A glycine in a loop of the target, a transthyretin-like family protein from Tylenchina, is the most distinctive residue of the site: with no side chain, it leaves its backbone open to a binding partner. The binder considered here is a nanobody (VHH). All structures and effects on binding are computed, and none is measured.

The target sequence, which may be one domain of the protein, is: MGIGREQSAGVKGILLCKGQPAYKVEVKLYDEDFGLDLDDLLDSGFTNALGEFQLQGSTHEFMTIDPKLNIYHDCEDSLPCQRKFSIEIPERYVFDGERPGFVYDIGVVELAGEMPDESRDCLH

The starting nanobody is: EVQLVESGGGLVQAGGSLRLSCVASGITVGGHALAWYRQPPGNERDWVATITRGGTYYADSVKGRFTVSRDNAKNTLYLQMNSLEPEDTATYYCWDFGNAIWGQGTLVTVSS

In silico complex, binder last:
């Protein structure tokens, strides 16, 4: 029995709301687990005044991890709970060891309008 | 190296029009999120307009009067400013979100 192998991933980008930097948007990097296991949180943070964020983290898993970035925001939103959507990080950005060799750059993402598979989230 | 160079500023009467240009090098304007900001004398830079692959966005104070656009063949971002008001007097700057790069600015003075 072991704890699996240490694997890491990272992600960065810039978030805008209606063409301006989206400040203090909560972002979380998870290792997505299906079935009985809960998703493992690898890192979390908030965008800065320029809308920038960068996250990275590691975990121990037997199988190759499935990192995803969750973004929770209120852009164009007056309803309860925050809007949430996810971006999967490509497998080639998964590295053996504690630190990723380089991070996945999602570029500049505009949060206005509906995103595919968007949902609402009250607890994160 | 990425550079942004603004031009087209000058003195104009209230109610007039100007078109500003921002010529880019080191990036392709069609693939980047780009913006115009302005800095009125003695004040901080204010956002004016943004163009992304998905659309254009404007500050409320300029909506309906200003239009941001781009010409990929000339690698140039434009700001068409109509119905100018004295409050539009400022140095106008081009901004590239992806590289966090400003241009040098171009001065627009609107006289009453």
């Amino acid at each position: 029995m072991g704890i699996g192998r240490e694997q890491s991933a990272g992600v960065k980008g810039i978030l805008l709301c209606k063409g301006q930097p989206a400040y203090k948007v909560e972002v979380k990097l998870y290792d997505e687990d299906f079935g009985l296991d809960l998703d493992d949180l690898l890192d979390s943070g908030f965008t800065n005044a320029l809308g920038e964020f960068q996250l990275q983290g590691s975990t121990h898993e037997f199988m190759t991890i499935d990192p995803k970035l969750n973004i929770y925001h209120d852009c164009e939103d007056s309803l309860p709970c925050q809007r949430k959507f996810s971006i999967e990080i490509p497998e080639r950005y998964v590295f053996d060891g504690e630190r990723p060799g380089f991070v996945y750059d999602i570029g500049v993402v505009e949060l206005a309008g509906e995103m595919p598979d968007e949902s609402r989230d009250c607890l994160h | 190296e990425v550079q942004l160079v603004e031009s087209g500023g000058g003195l104009v009467q209230a109610g007039g029009s100007l078109r500003l240009s921002c010529v880019a090098s080191g990036i392709t304007v069609g693939g980047h999120a780009l913006a115009w900001y302005r800095q009125p004398p003695g004040n901080e830079r204010d956002w004016v307009a943004t163009i992304t692959r998905g659309g254009t966005y404007y500050a409320d104070s300029v909506k309906g009067r200003f239009t941001v656009s781009r010409d990929n063949a000339k690698n140039t971002l434009y700001l068409q400013m109509n119905s100018l008001e004295p409050e539009d007097t400022a140095t106008y700057y081009c901004w590239d979100f992806g590289n966090a790069i400003w241009g040098q600015g171009t001065l627009v003075t609107v006289s009453s």

Numbering runs sequentially along each chain and follows no antibody scheme. The target's glycine, G19, forms a backbone hydrogen bond with binder T50 in CDR2. Binder Y57, also in CDR2, lies against target K18, G19 and E110, while framework W47 meets target G19 and Q20. In CDR1, A33 rests on target V108, and in CDR3, F97 covers target L16 and P21. Each candidate is made from and compared with the baseline, the best design so far.

The first candidate, Y57→R, is predicted to weaken binding greatly. Tyrosine lays a flat ring against target K18, G19 and E110, whereas the arginine variant has no reliable placement on the target. Arginine could in principle pair with E110, but losing the ring and adding a positive charge near K18 may matter more.

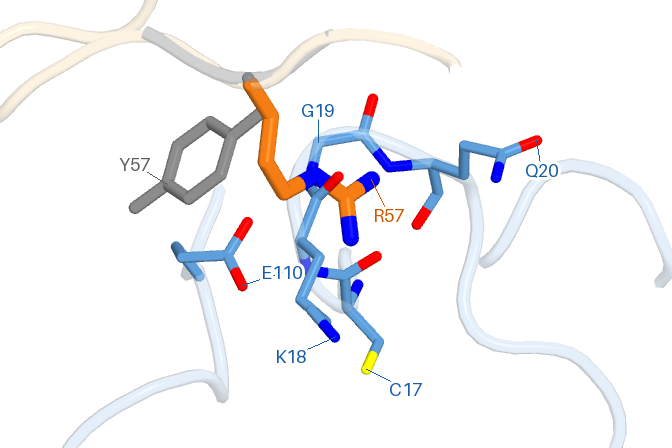
Y57→R is overlaid on the baseline pose, with the old side chain in gray, the new one in orange, and target residues including K18, G19 and E110 in blue. Each close-up shows one of several predicted models, with close polar atoms joined by dashes; the text counts only contacts that most of the models share.

The combination A33→V + T50→S + F97→L + G98→S is strongly disfavored by the calculation. It alters the side chains facing target V108, G19, L16 and P21, along with a CDR3 glycine that only grazes I14 and V108. No dependable complex emerges, and the loss cannot be assigned to one substitution.

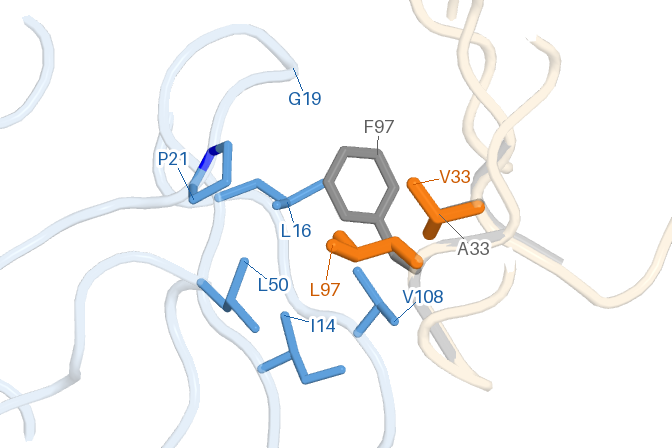
F97→L and A33→V are superimposed on the baseline pose near target L16, P21 and V108.

With F97→L alone, predicted binding is far weaker. The phenyl ring covers target L16 and P21, and without it the nanobody's position becomes uncertain. Leucine is also hydrophobic, which suggests that this patch needs the ring's breadth or flatness as well.

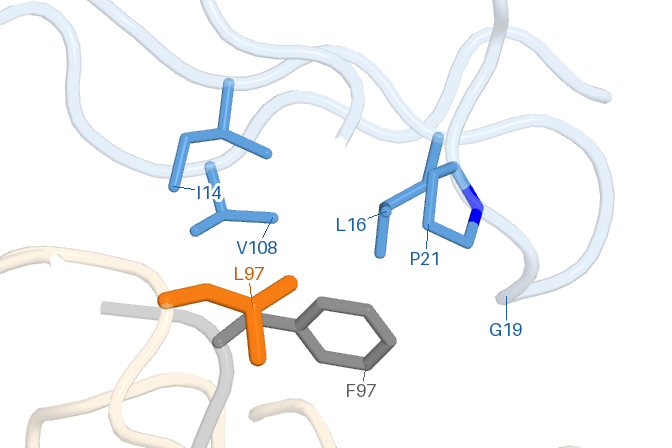
F97→L is shown beside target I14, L16 and P21.

A33→I gives a much poorer predicted binder. Alanine's methyl group already reaches target V108, so a larger, branched side chain may have no room, although the modelled complex is too uncertain to show a clash.

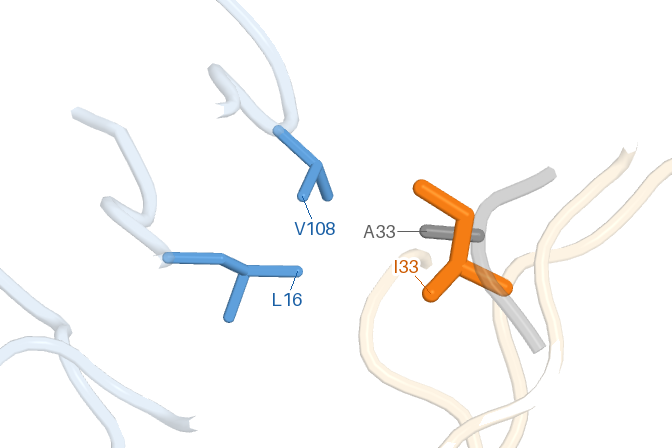
A33→I is shown with target L16 and V108.

F97→D is predicted to diminish binding sharply. A short carboxylate replaces the ring on target L16 and P21, and no convincing binding mode remains. These nonpolar residues probably offer nothing to offset the cost of stripping water from a charge.

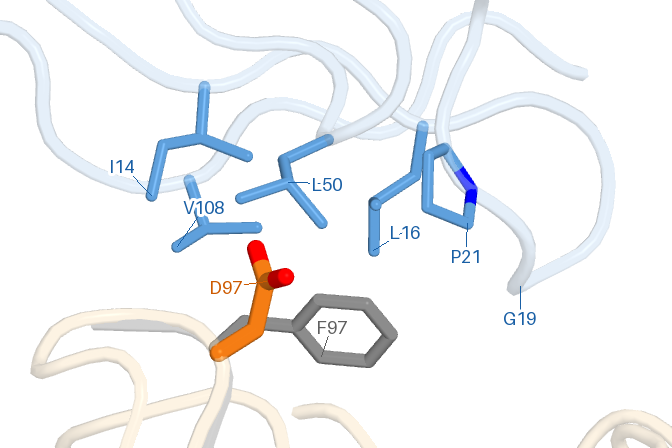
F97→D is placed on the baseline pose beside target L16 and P21.

For T50→N + T52→Y + Y57→F + F97→L, predicted binding is much weaker. T52 in CDR2 has only a glancing contact with target L16, and none of the new side chains can be located reliably. F97→L is damaging alone and could suffice to explain the result.

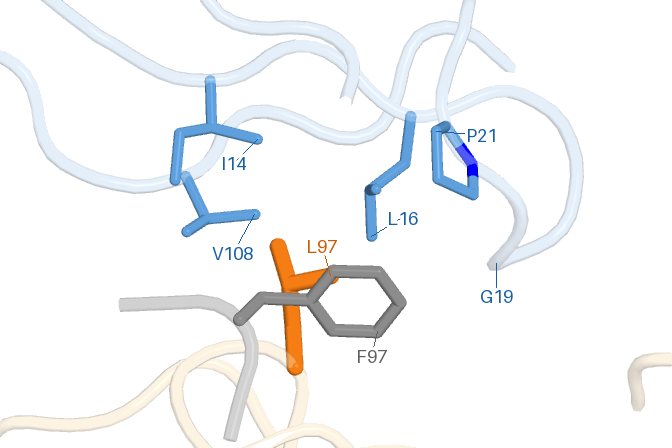
F97→L from this combination appears with target L16, P21 and V108.

The calculation heavily disfavors A33→F + T50→V + Y57→F + F97→Y. The candidate adds bulk opposite target V108 and removes the hydroxyl facing G19, while one aromatic ring loses a hydroxyl and another gains one. Without a trustworthy structure or separate variants, these effects cannot be disentangled.

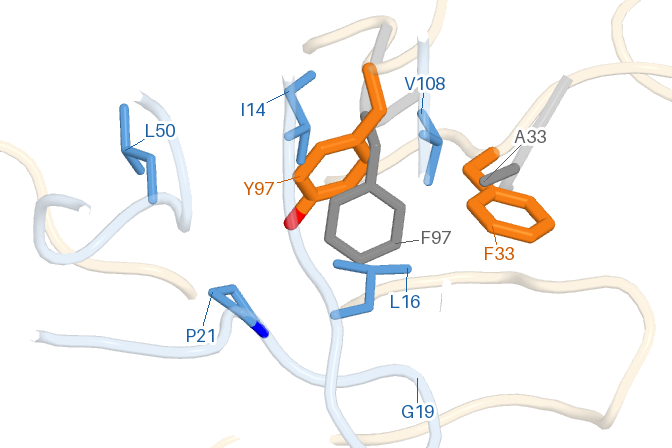
F97→Y and A33→F are drawn with target L16, P21 and V108.

A33→P + T50→V + Y57→F + G98→P is a far poorer predicted binder. Valine cannot offer threonine's side-chain hydrogen bond to target G19, and the prolines restrict the binder's backbone near target V108. Either could contribute, but the new contacts are unresolved.

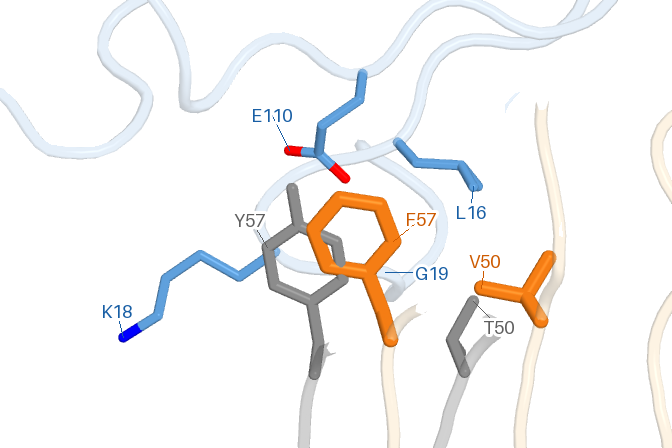
Y57→F and T50→V are drawn with target K18, G19 and E110.

T52→S leaves predicted binding essentially unchanged. A faint contact with target L16 gives way to an equally faint one with E110, suggesting that threonine's methyl group contributes little. The starting design remains the baseline.

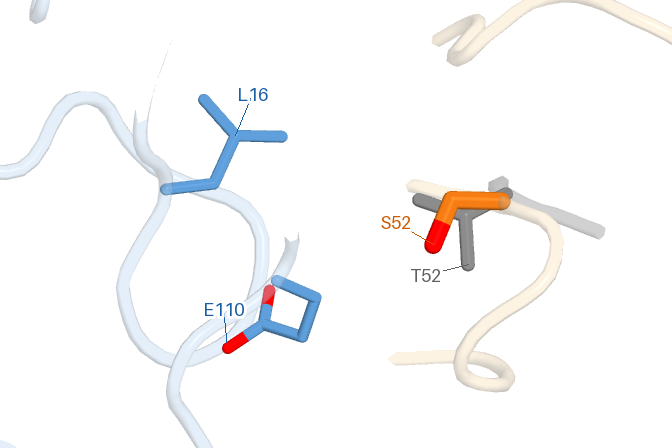
T52→S appears alongside target L16 and E110.

T50→S + T52→N + G98→K + A100→K is predicted to strengthen binding. S50 retains the hydrogen bond to the backbone of target G19. Where T52 only brushes target L16, N52 lies against E110 and forms a hydrogen bond with it. In CDR3, K98 makes a salt bridge with target D105, and K100, replacing an alanine with no persistent contact, makes another with target E52. Binder Y57 also extends its packing to target A112.

Pairing the target's acidic residues with an amide and with positive charges plausibly explains the gain, though no single substitution can be credited. All four are carried into the new baseline.

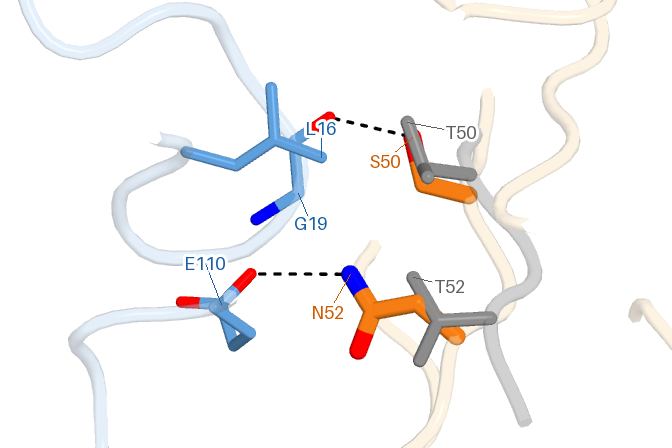
T50→S and T52→N are shown with target L16, G19 and E110.

On this baseline, N52→Y is predicted to weaken binding severely. The amide that bonds to target E110 is lost, and the nanobody has no well-defined placement. Since threonine and serine are accommodated in earlier designs without that bond, tyrosine's bulk is the likelier cause.

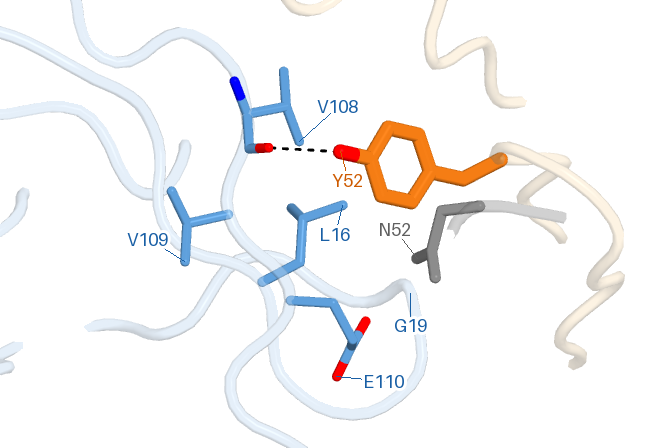
N52→Y is shown near target L16, V108 and E110.

N52→S + G54→K + Y57→Q + K100→R yields much weaker predicted binding. It removes the amide and ring that meet target E110, and enlarges G54, a CDR2 residue just within reach of the same glutamate. Arginine preserves the charge facing target E52, but the structure is too doubtful to say whether the salt bridge survives.

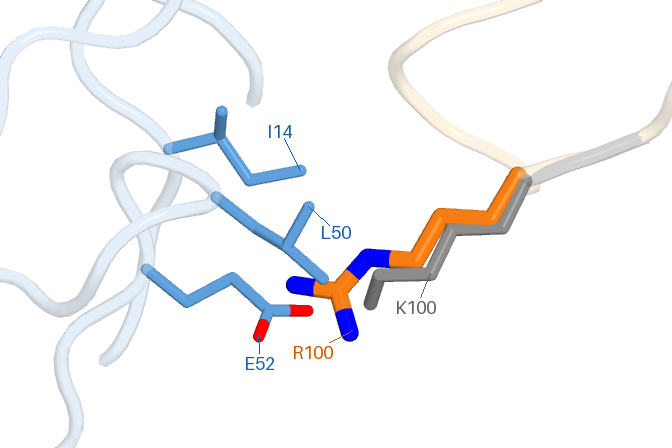
K100→R is overlaid on the baseline pose near target I14, L50 and E52.

The candidate N52→W + G54→D + Y57→D + K100→L is strongly disfavored by the calculation. Aspartates now occupy positions near target E110, tryptophan replaces the compact amide, and the charge paired with target E52 is gone. Repulsion and crowding are both plausible, although no credible complex is available to confirm them.

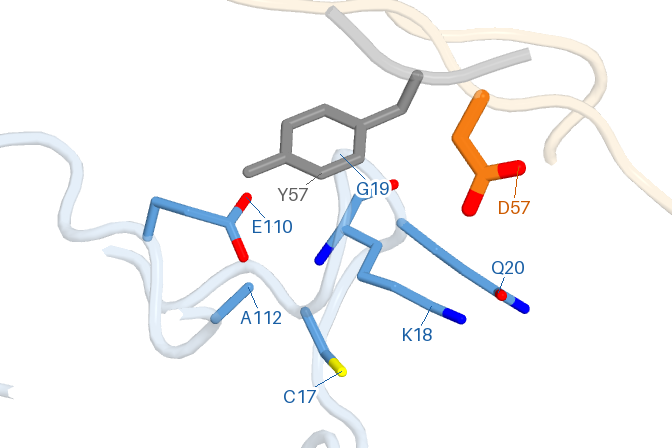
Y57→D appears with target K18, G19, E110 and A112.

N52→Y + G54→L + F97→I + K98→E is predicted to diminish binding greatly. Besides repeating the unfavorable tyrosine, it takes the ring away from target L16 and P21 and reverses the charge facing D105. Where the new side chains would sit is unclear.

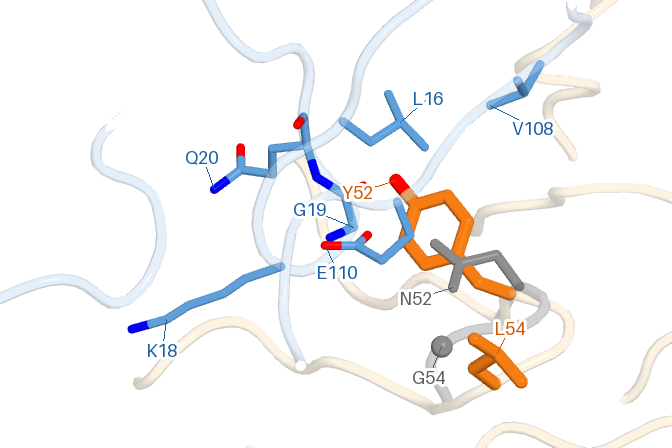
N52→Y and G54→L are superimposed on the baseline pose near target L16, V108 and E110.

H32→A is predicted to boost binding. Neither histidine nor alanine at this CDR1 position keeps a contact with the target, so the contacts do not explain the gain; an indirect effect on the loop carrying A33 is one possibility. The substitution joins the baseline, in which K98 now only skims target I14, D105 and V108.

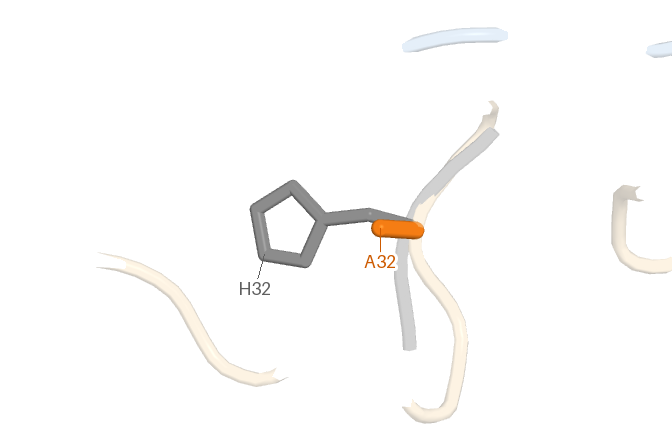
H32→A is shown with no target residue close enough to draw.

Y57→W + F97→L + K98→H + K100→N makes a far poorer predicted binder. It enlarges the ring lying on target K18, G19, E110 and A112 and removes the lysine paired with target E52. No secure binding mode is found, as with F97→L alone, so the result says little about tryptophan itself.

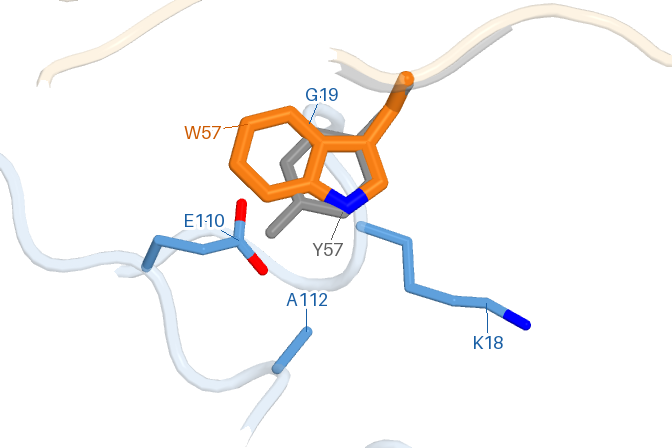
Y57→W is placed on the baseline pose beside target K18, G19, E110 and A112.

With K100→L, predicted binding is weaker. Lysine both rests against target E52 and forms a salt bridge with it, whereas leucine scarcely reaches it. This isolated substitution suggests that the charge pair is useful, although the penalty is smaller than for the single replacements of Y57 or F97.

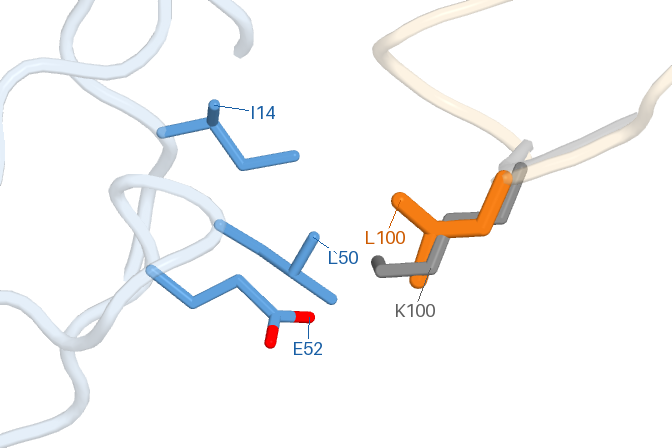
K100→L is drawn with target I14, L50 and E52.

The calculation strongly disfavors S50→D + G54→M + Y57→L + F97→N. A carboxylate replaces the hydroxyl bonded to the backbone of target G19, bulk is added near E110, and the rings covering K18 and L16 disappear. Any of these could account for the lack of a reliable complex.

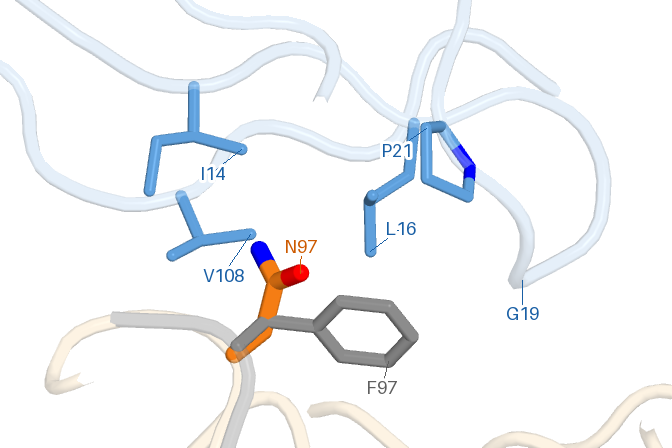
F97→N is overlaid on the baseline pose near target L16, P21 and V108.

The best design overall carries H32→A + T50→S + T52→N + G98→K + A100→K. It is a far better predicted binder than the starting nanobody, and its interface is modelled with confidence.

Its sequence is: EVQLVESGGGLVQAGGSLRLSCVASGITVGGAALAWYRQPPGNERDWVASINRGGTYYADSVKGRFTVSRDNAKNTLYLQMNSLEPEDTATYYCWDFKNKIWGQGTLVTVSS

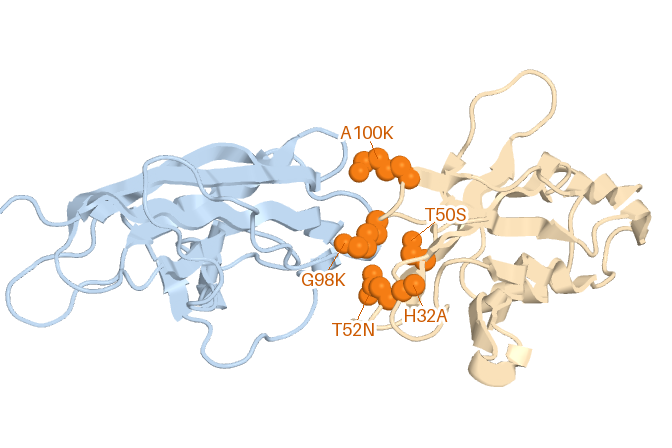
The whole final complex shows the target in pale blue and the binder in pale orange, with side chains that differ from the start as orange spheres.

Against this target, the predictions favor aromatic packing supported by compact side chains and by partners for acidic residues. Binder F97 covers target L16 and P21, binder Y57 spans target K18, G19, E110 and A112, and binder W47, which is never varied, rests on target Q20. The preferred design keeps a small alanine at binder position 33 against target V108 and a small hydroxyl side chain at 50 for the backbone of G19. It offers an amide at 52 to target E110 and a lysine at 100 to target E52. Alanine is favored over histidine at 32 for reasons the contacts leave open, while the case for lysine at 98 is weaker, since it is never tested alone and its salt bridge does not persist.

The single substitutions argue against leucine or aspartate at binder position 97, arginine at 57, isoleucine at 33, tyrosine at 52 and leucine at 100. By inference, the predictions favor keeping the rings, avoiding bulk at 33 and 52, and preserving the positive charge opposite target E52.